# Reading a nanobody interface with the ribonuclease P protein

The target was the ribonuclease P protein component from Campylobacter.

Target sequence: MKINKFDSISDAKEFSRVYQNAKKWHCDLAIVYFLESDTSRFAAVASKKIGKAVVRNRVKRVFRAAFSTLSSELKNGIYIFIAKSGADKVPFDKICKNFKWALKRMDSIKQ

Starting nanobody, numbered sequentially along the chain: EVQLLESGGGLVQPGGSLRLSCAASGFTLSDYFTSWVRQAPGKGPEWVSGILEIVGMTYYADSVKGRFTISRDNSKNTLYLQMNSLRAEDTAVYYCAKRMDDGPASGIDYRGQGTLVTVSS

Backbone model:
């Protein structure tokens, strides 16, 4: 699913390239990866520890929605957000605040 | 302190097999993307394989796909690389590697001292 200018990531090689090379931040609800690039892509991924597929899919949808609220402010590049255990229980507004904090730390916000 | 210790290298004939180990301390393997990287004499480092257990995924370079298998044992906090159908071009020093935590520090991974794999008749 496309979010603003950001295409989805479905290729294992692309996931691997980001995990190898990207800036990475751990926060309470997520692990956030950012690789600056002319190509803009986004993925939400859920930890196996979150639970069953329906719960993981709901968290991924929530994460995509939170990313969408910030996407116009972001530098071009590839973003992966991995939901950690407990992220399924966090209110949306808190998710958005945590995402913005992490993205500022990663120098992901446009000037 | 993060420490990574590779072992299991040696001399093997083409077509043979080896299993490398990487004992990790100072962090929990399952929370981090951890990789095997190799460096042949006179060459730059080449990423070989990686695992991110928190999402249950393994990744391989095309040059080793189908021949190498990355795995881990969380009770021992140890990363493994099973290398089958070895070829001369697999000769290299093999390192396990981890990206720095919460670090904008450019390009620096933690690596061990490495273990030499020589594939030769």
């Amino acid at each position: 699913m496309k979010i603003n200018k950001f295409d989805s990531i479905s290729d294992a090689k692309e996931f691997s390239r980001v995990y190898q090379n990207a800036k990475k931040w751990h926060c309470d609800l997520a692990i956030v990866y950012f690789l600056e690039s002319d190509t803009s892509r986004f993925a939400a991924v859920a930890s196996k520890k979150i639970g069953k597929a329906v719960v993981r899919n709901r968290v991924k949808r929530v994460f995509r929605a939170a990313f969408s609220t910030l996407s116009s402010e972001l530098k071009n590049g590839i973003y992966i957000f991995i939901a950690k255990s407990g992220a399924d229980k966090v209110p949306f507004d808190k998710i958005c605040k945590n995402f913005k904090w992490a993205l500022k730390r990663m120098d992901s916000i446009k000037q | 302190e993060v420490q990574l210790l590779e072992s299991g290298g040696g001399l093997v004939q083409p077509g043979g097999s080896l299993r490398l180990s990487c004992a990790a301390s100072g962090f929990t393997l399952s929370d981090y993307f951890t990789s095997w990287v190799r460096q042949a004499p006179g060459k730059g480092p080449e990423w070989v394989s990686g695992i991110l257990e928190i999402v249950g995924m393994t990744y391989y370079a095309d040059s080793v796909k189908g021949r190498f298998t990355i795995s881990r044992d969380n009770s021992k906090n140890t990363l493994y690389l099973q290398m089958n159908s070895l070829r001369a071009e697999d000769t290299a020093v093999y390192y396990c590697a981890k990206r720095m935590d919460d670090g904008p520090a450019s390009g620096i991974d933690y690596r061990g001292q490495g273990t030499l794999v020589t594939v030769s008749s």

All structures and effects on binding described here were computed, and none was tested by experiment.

## CDR3 and the surface around target Y19

R99D probably left the binder holding the target far less tightly. In the starting design, R99 of CDR3 hydrogen-bonded to the backbone of target Q20 and A22 and lay against N21, at the end of a helix. Exposed carbonyls at a helix end suit a positive hydrogen-bond donor, whereas aspartate is a negative acceptor. That mismatch is a plausible cause, although the mutant could not be placed reliably on the target. The start remained the incumbent, the best design so far and the parent of the next mutant.

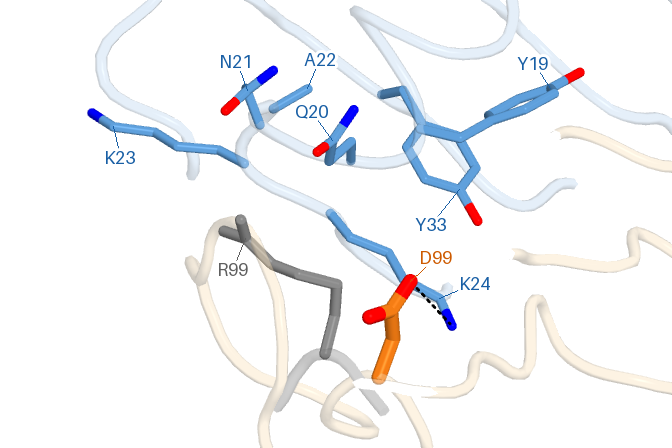
R99D is shown near target Q20, N21 and A22, with the old side chain gray, the new one orange and target residues blue. Each close-up shows one of several predicted models, with close polar atoms joined by dashes; the text goes by what most predictions agree on, which may be fewer bonds.

Introduced into the binder, F33M+M100Q gave a predicted affinity that was severely compromised. Binder F33, in CDR1, had rested on target Y19 and Q20, while M100 in CDR3 had bonded to target K24 through its backbone. No dependable complex emerged. Losing the aromatic ring is a tempting explanation, since glutamine retains the backbone groups of methionine, but the two effects were not separated.

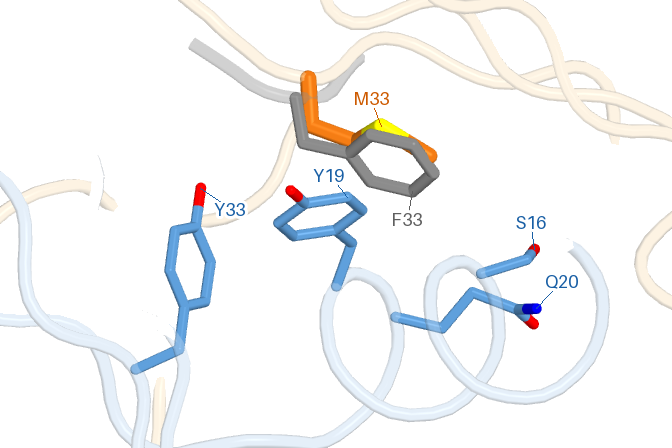
F33M is shown beside target S16, Y19, Q20 and Y33.

In the model, L52F seemed favorable to binding. Leucine at this CDR2 position had contacted only target Y19, whereas phenylalanine also reached target Y33 and I82 in the sheet. The larger ring presumably filled the hydrophobic space between helix and sheet more completely. Elsewhere, target K48 lost both its salt bridge with binder E53 and its potentially repulsive proximity to binder R72. This mutant became the incumbent.

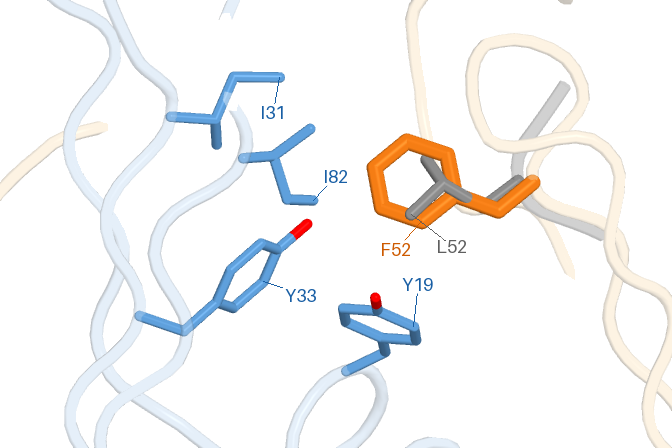
L52F is shown among target Y19, I31, Y33 and I82.

## The loops along the target's sheet

The predicted effect of D31Y+Y32N on affinity was strongly beneficial. In CDR1, position 31 exchanged a salt bridge with target K49 for packing against target I31, and position 32 exchanged packing against target H26 for a hydrogen bond to target K24. Binder R99 also gained contact with target Q20 and a bond to the backbone of N21. Covering a nonpolar side chain can be worth more than an exposed salt bridge, which may explain part of the gain. Both mutations were carried forward.

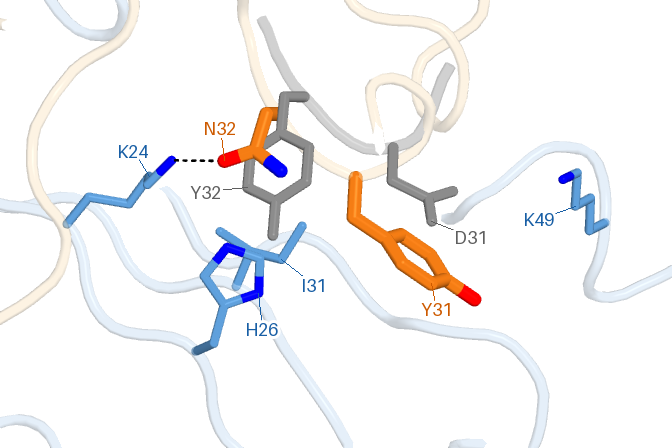
D31Y+Y32N is shown with target K24, H26, I31 and K49.

Here is what I54D+G103E did to this binder: it sharply lowered the computed affinity. Position 54 in CDR2 kept its main-chain hydrogen bond with target K48 but stopped packing against target I31, and binder V55 lost target I82. In CDR3, G103 had grazed target W25, and glutamate found no lasting partner. New hydrogen bonds from binder Y31 to target S47 and from the binder E53 backbone to target K48 did not compensate. A charge beside a hydrophobic patch was probably costly, though G103E may have contributed.

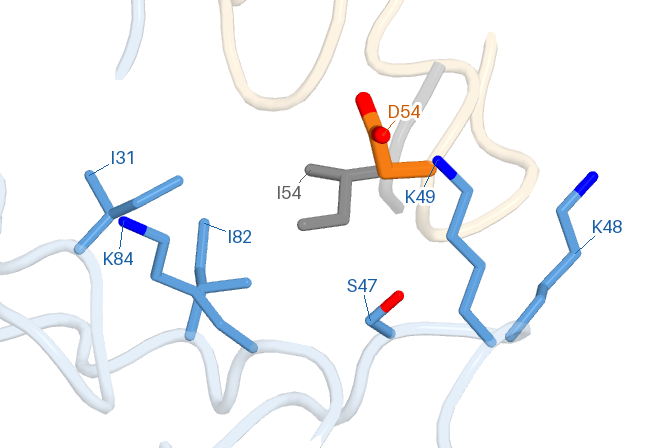
I54D is shown near target I31, S47, K48 and I82.

G103A probably left the binder holding the target about as tightly as before. Glycine had only brushed target W25, and alanine made similarly faint contact with target K24 and W25. There was apparently room for a methyl group but little for it to gain, and the incumbent kept its glycine.

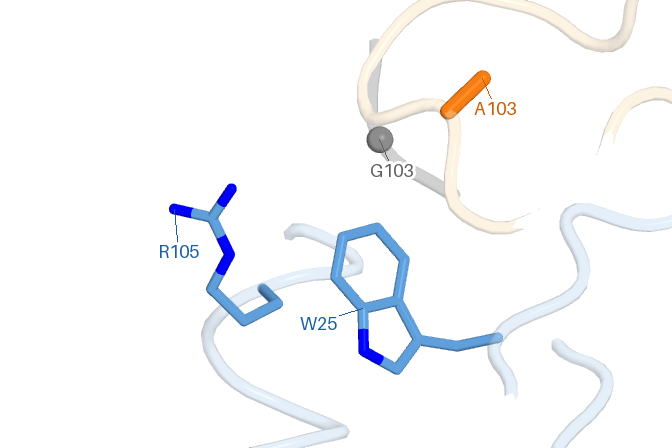
G103A is shown with target W25 and R105.

Placed in CDR2, V55Y gave a modelled affinity that was greatly reduced. Valine had fitted against target V45 and I82, two aliphatic side chains on the sheet. The mutant had no trustworthy bound arrangement, so the reason must be inferred: a site suited to a short, branched side chain may lack room for a long aromatic one.

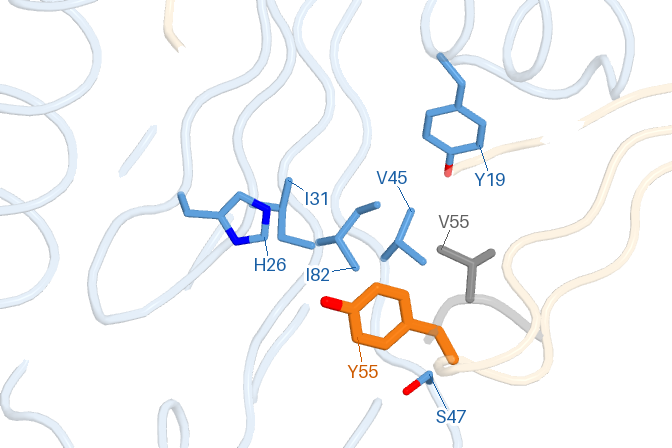
V55Y is shown facing target V45, S47 and I82.

## The hydrophobic surface between helix and sheet

It seemed from the prediction that F33D, when placed in the incumbent, was highly unfavorable to binding. The binder's phenyl ring had covered target Y19 and Q20, and with aspartate the model settled on no convincing complex. A small, charged side chain offers little packing surface and is costly to remove from water. Because this mutation stood alone, it implicated position 33 directly.

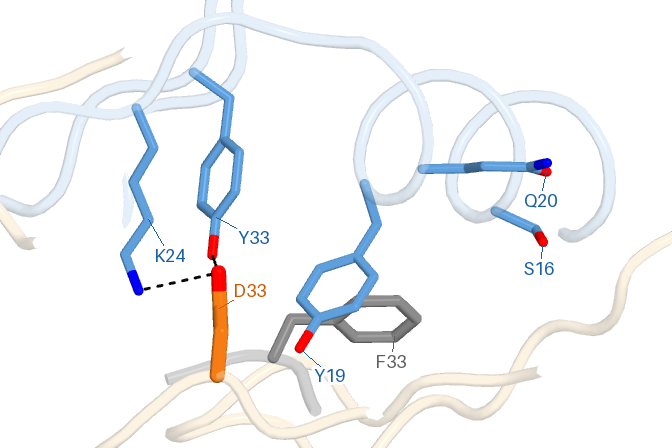
F33D is shown near target S16, Y19, Q20 and Y33.

For V55W+S106M, the expected effect on affinity was heavily detrimental. Binder V55 had sat against target V45 and I82, while S106 in CDR3 had scarcely reached target K23. The mutant's position on the target was uncertain. Crowding by tryptophan would agree with the result for V55Y, although a cost from methionine could not be excluded.

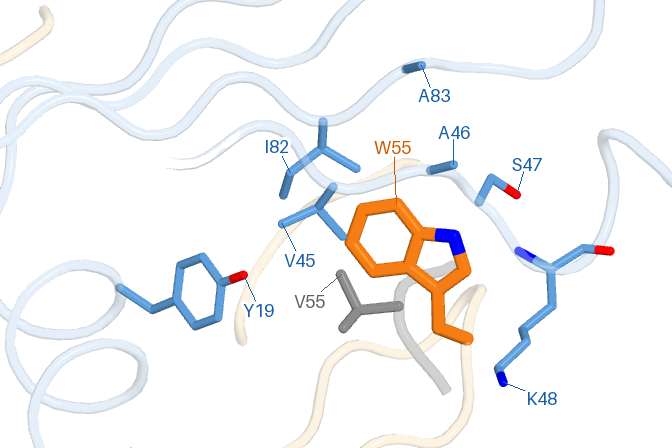
V55W is overlaid on the earlier design's pose, near target V45, S47 and I82.

## CDR3 along the strand from target K23 to H26

L29F+D102N probably made the binder hold the target more tightly. Position 29 in CDR1 had no persistent target contact before or after. Position 102 in CDR3 kept its main-chain pairing with target K24 and its packing against W25, and asparagine added a hydrogen bond to the backbone of target H26. Binder Y31 also gained contact with target H26. An amide can donate hydrogen bonds as well as accept them, which may suit this strand, but F29 could have helped by shaping CDR1. The pair entered the incumbent together.

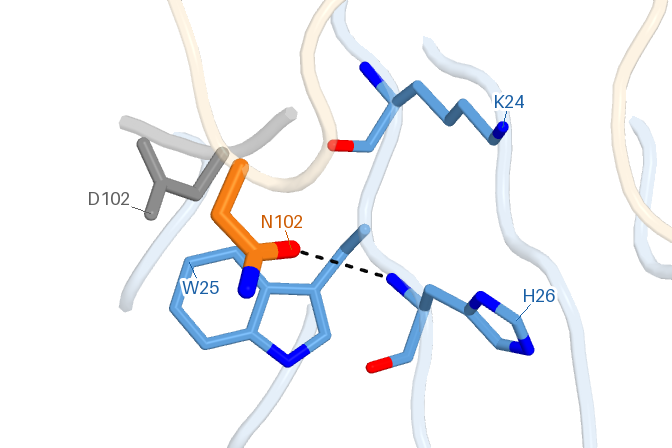
D102N is shown alongside target K24, W25 and H26.

Introduced together, F52Y+R99S gave a predicted affinity that was badly impaired. Binder F52 had nestled among target Y19, Y33 and I82, and R99 had bonded to the backbone of target A22. No reliable pose was available for comparison. Tyrosine might have pushed a hydroxyl into a snug, largely nonpolar site, and serine was probably too short to replace arginine. Either could account for the loss.

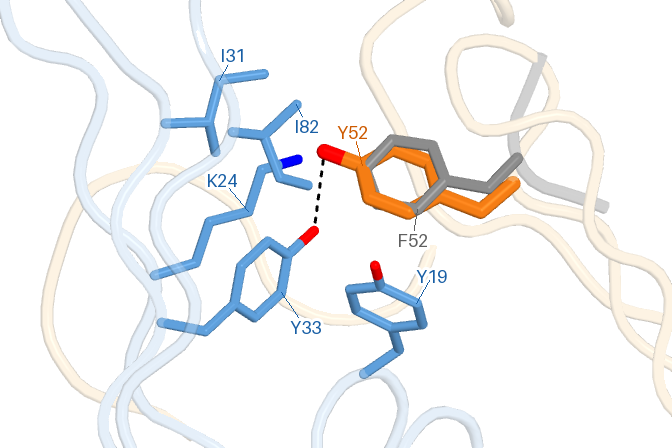
F52Y is shown among target Y19, I31, Y33 and I82.

In the calculations, N102S+G107A appeared unfavorable to binding. Serine preserved the main-chain pairing with target K24 and the contact with W25, but its side chain bonded to the backbone of target K24 instead of H26. The shorter residue may therefore have secured less of the strand. Position 107 in CDR3 had no stable target contact in either form, though alanine could have altered the loop. The incumbent was retained.

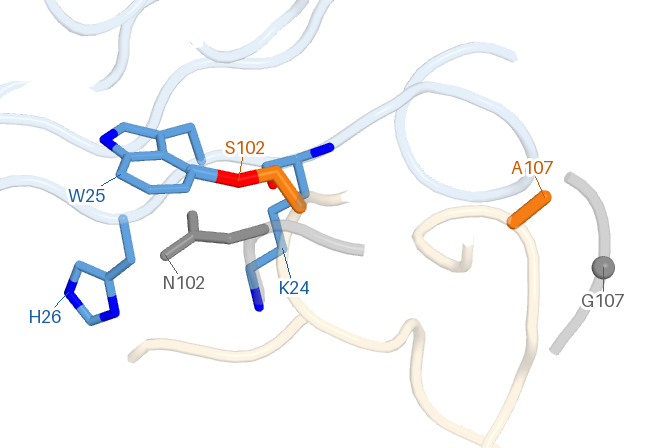
N102S+G107A is shown with target K24, W25 and H26.

What N102G+G103Y did to the binder was to lower its predicted affinity. The hydrogen bonds and packing of N102 along target K24, W25 and H26 gave way to glancing contacts, and Y103 only skimmed target W25. Binder I54 also lost its main-chain bond with target K48. Glycine may have loosened the loop, a reminder that even backbone pairing can depend on the side chains present.

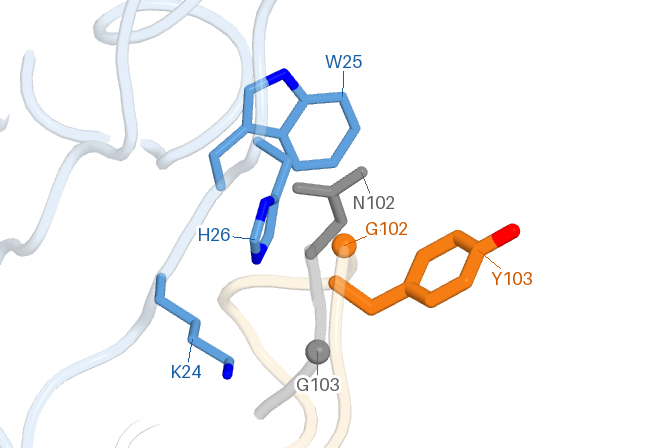
N102G+G103Y is shown beside target K24, W25 and H26.

The computed effect of R99L+D101P on affinity was severely detrimental. Binder R99 had bonded to the backbone of target A22, while D101 had formed a salt bridge with target K24 and both hydrogen-bonded to and leaned on H26. Neither new side chain can make those polar interactions, and proline also restricts the backbone. With no credible complex to inspect, the loss could not be divided between them.

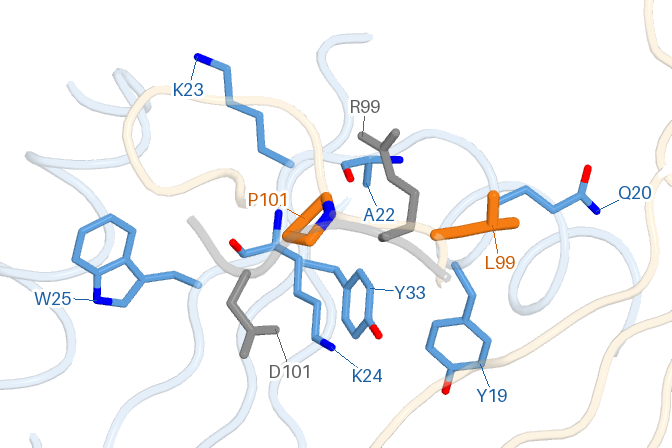
R99L+D101P is superimposed on the earlier design's pose, near target Q20, A22, K24 and W25.

## CDR1 and its neighbors

F33Q+N102E probably left the binder attached far more weakly. The pair removed the binder's ring from target Y19 and Q20 and replaced the amide that had bonded to the backbone of target H26 with a carboxylate. The new contacts could not be established. The outcome agreed with a need for an aromatic residue at binder position 33, without ruling out harm from glutamate.

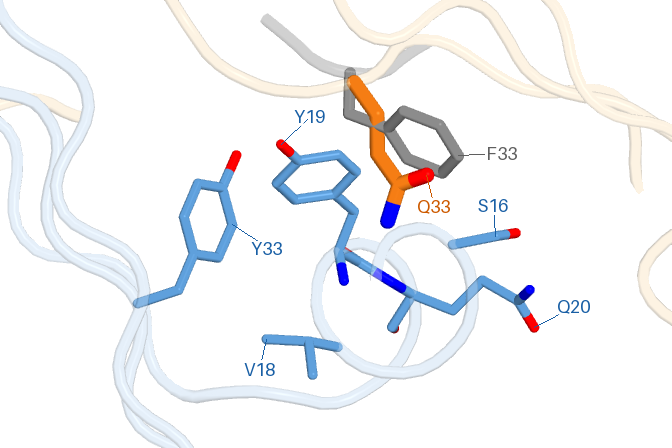
F33Q is laid over the earlier design's pose, beside target S16, Y19 and Q20.

Introduced into CDR1, S30Y gave a predicted affinity that was improved. Serine had made only marginal contact with target K49. Tyrosine lay against that lysine and hydrogen-bonded to target S47, plausibly using its ring for packing and its hydroxyl for the bond. These gains apparently outweighed the loss of the main-chain bond between binder I54 and target K48, and the mutant became the incumbent.

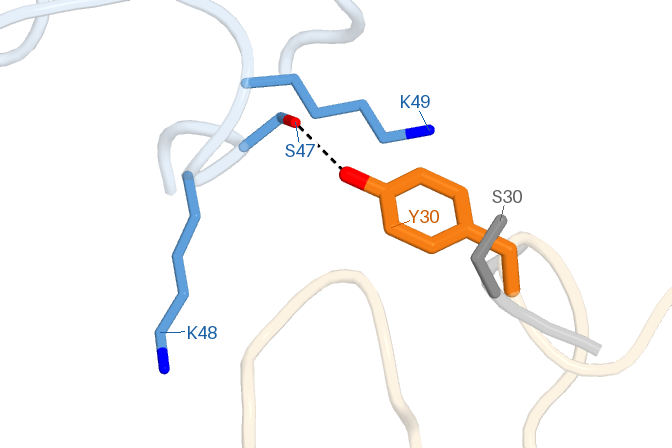
S30Y is shown with target S47, K48 and K49.

It seemed that N32Y, which restored the starting residue, was unfavorable to modelled binding. Asparagine's hydrogen bond to target K24 disappeared, and tyrosine merely grazed target K24 and H26. Binder D101 also lost its packing against target K24, while binder Y59 gained contact with target F15. This single reversal suggested that the small amide had value of its own, at least in this background, and N32 stayed.

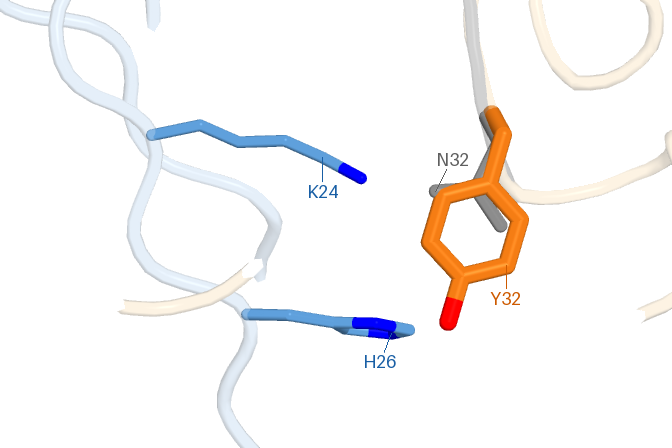
N32Y is shown next to target K24 and H26.

## The interface as a whole

The best design carried L29F+S30Y+D31Y+Y32N+L52F+D102N. It was predicted to bind far better than the start, and its interface was modelled with confidence.

Final sequence: EVQLLESGGGLVQPGGSLRLSCAASGFTFYYNFTSWVRQAPGKGPEWVSGIFEIVGMTYYADSVKGRFTISRDNSKNTLYLQMNSLRAEDTAVYYCAKRMDNGPASGIDYRGQGTLVTVSS

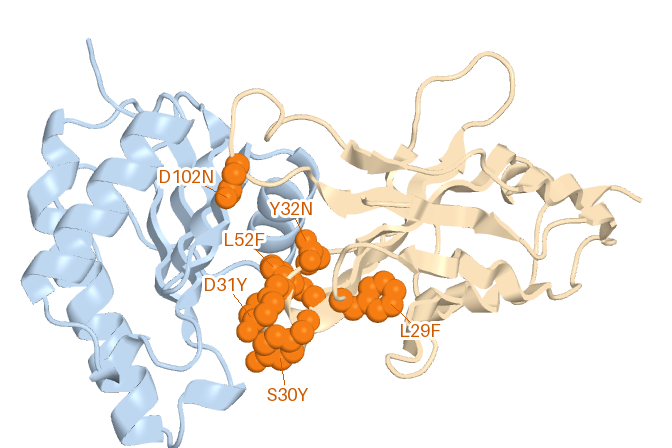
The whole final complex is shown with the target pale blue, the binder pale orange and the side chains that differ from the start as orange spheres.

The predictions favored a hydrophobic center with well-matched side-chain sizes. Binder F33 covered target Y19 and Q20, and binder F52 spanned target Y19, Y33 and I82. Beside them, aliphatic residues were preferred, with binder I54 against target I31 and I82 and a compact V55 against target V45 and I82. Binder W47, Y59 and D62 also met the helix bearing Y19, but were never varied.

Around that center, the predictions favored polar groups of suitable reach: binder R99 for the target backbone from Q20 to A22, N102 for the strand from target K24 to H26, and N32 and D101 for target K24. Binder tyrosines 30 and 31 extended the packing to target K49 and I31, respectively. Support for Y31, I54, D101 and N102 came only from paired mutations and was less certain.

The changes to avoid, on these predictions, were removing the ring at binder position 33, putting a bulky aromatic at 55, returning tyrosine to 32 and replacing the arginine at 99. The paired mutants also cautioned against a charge at 54 and against giving up the amide at 102.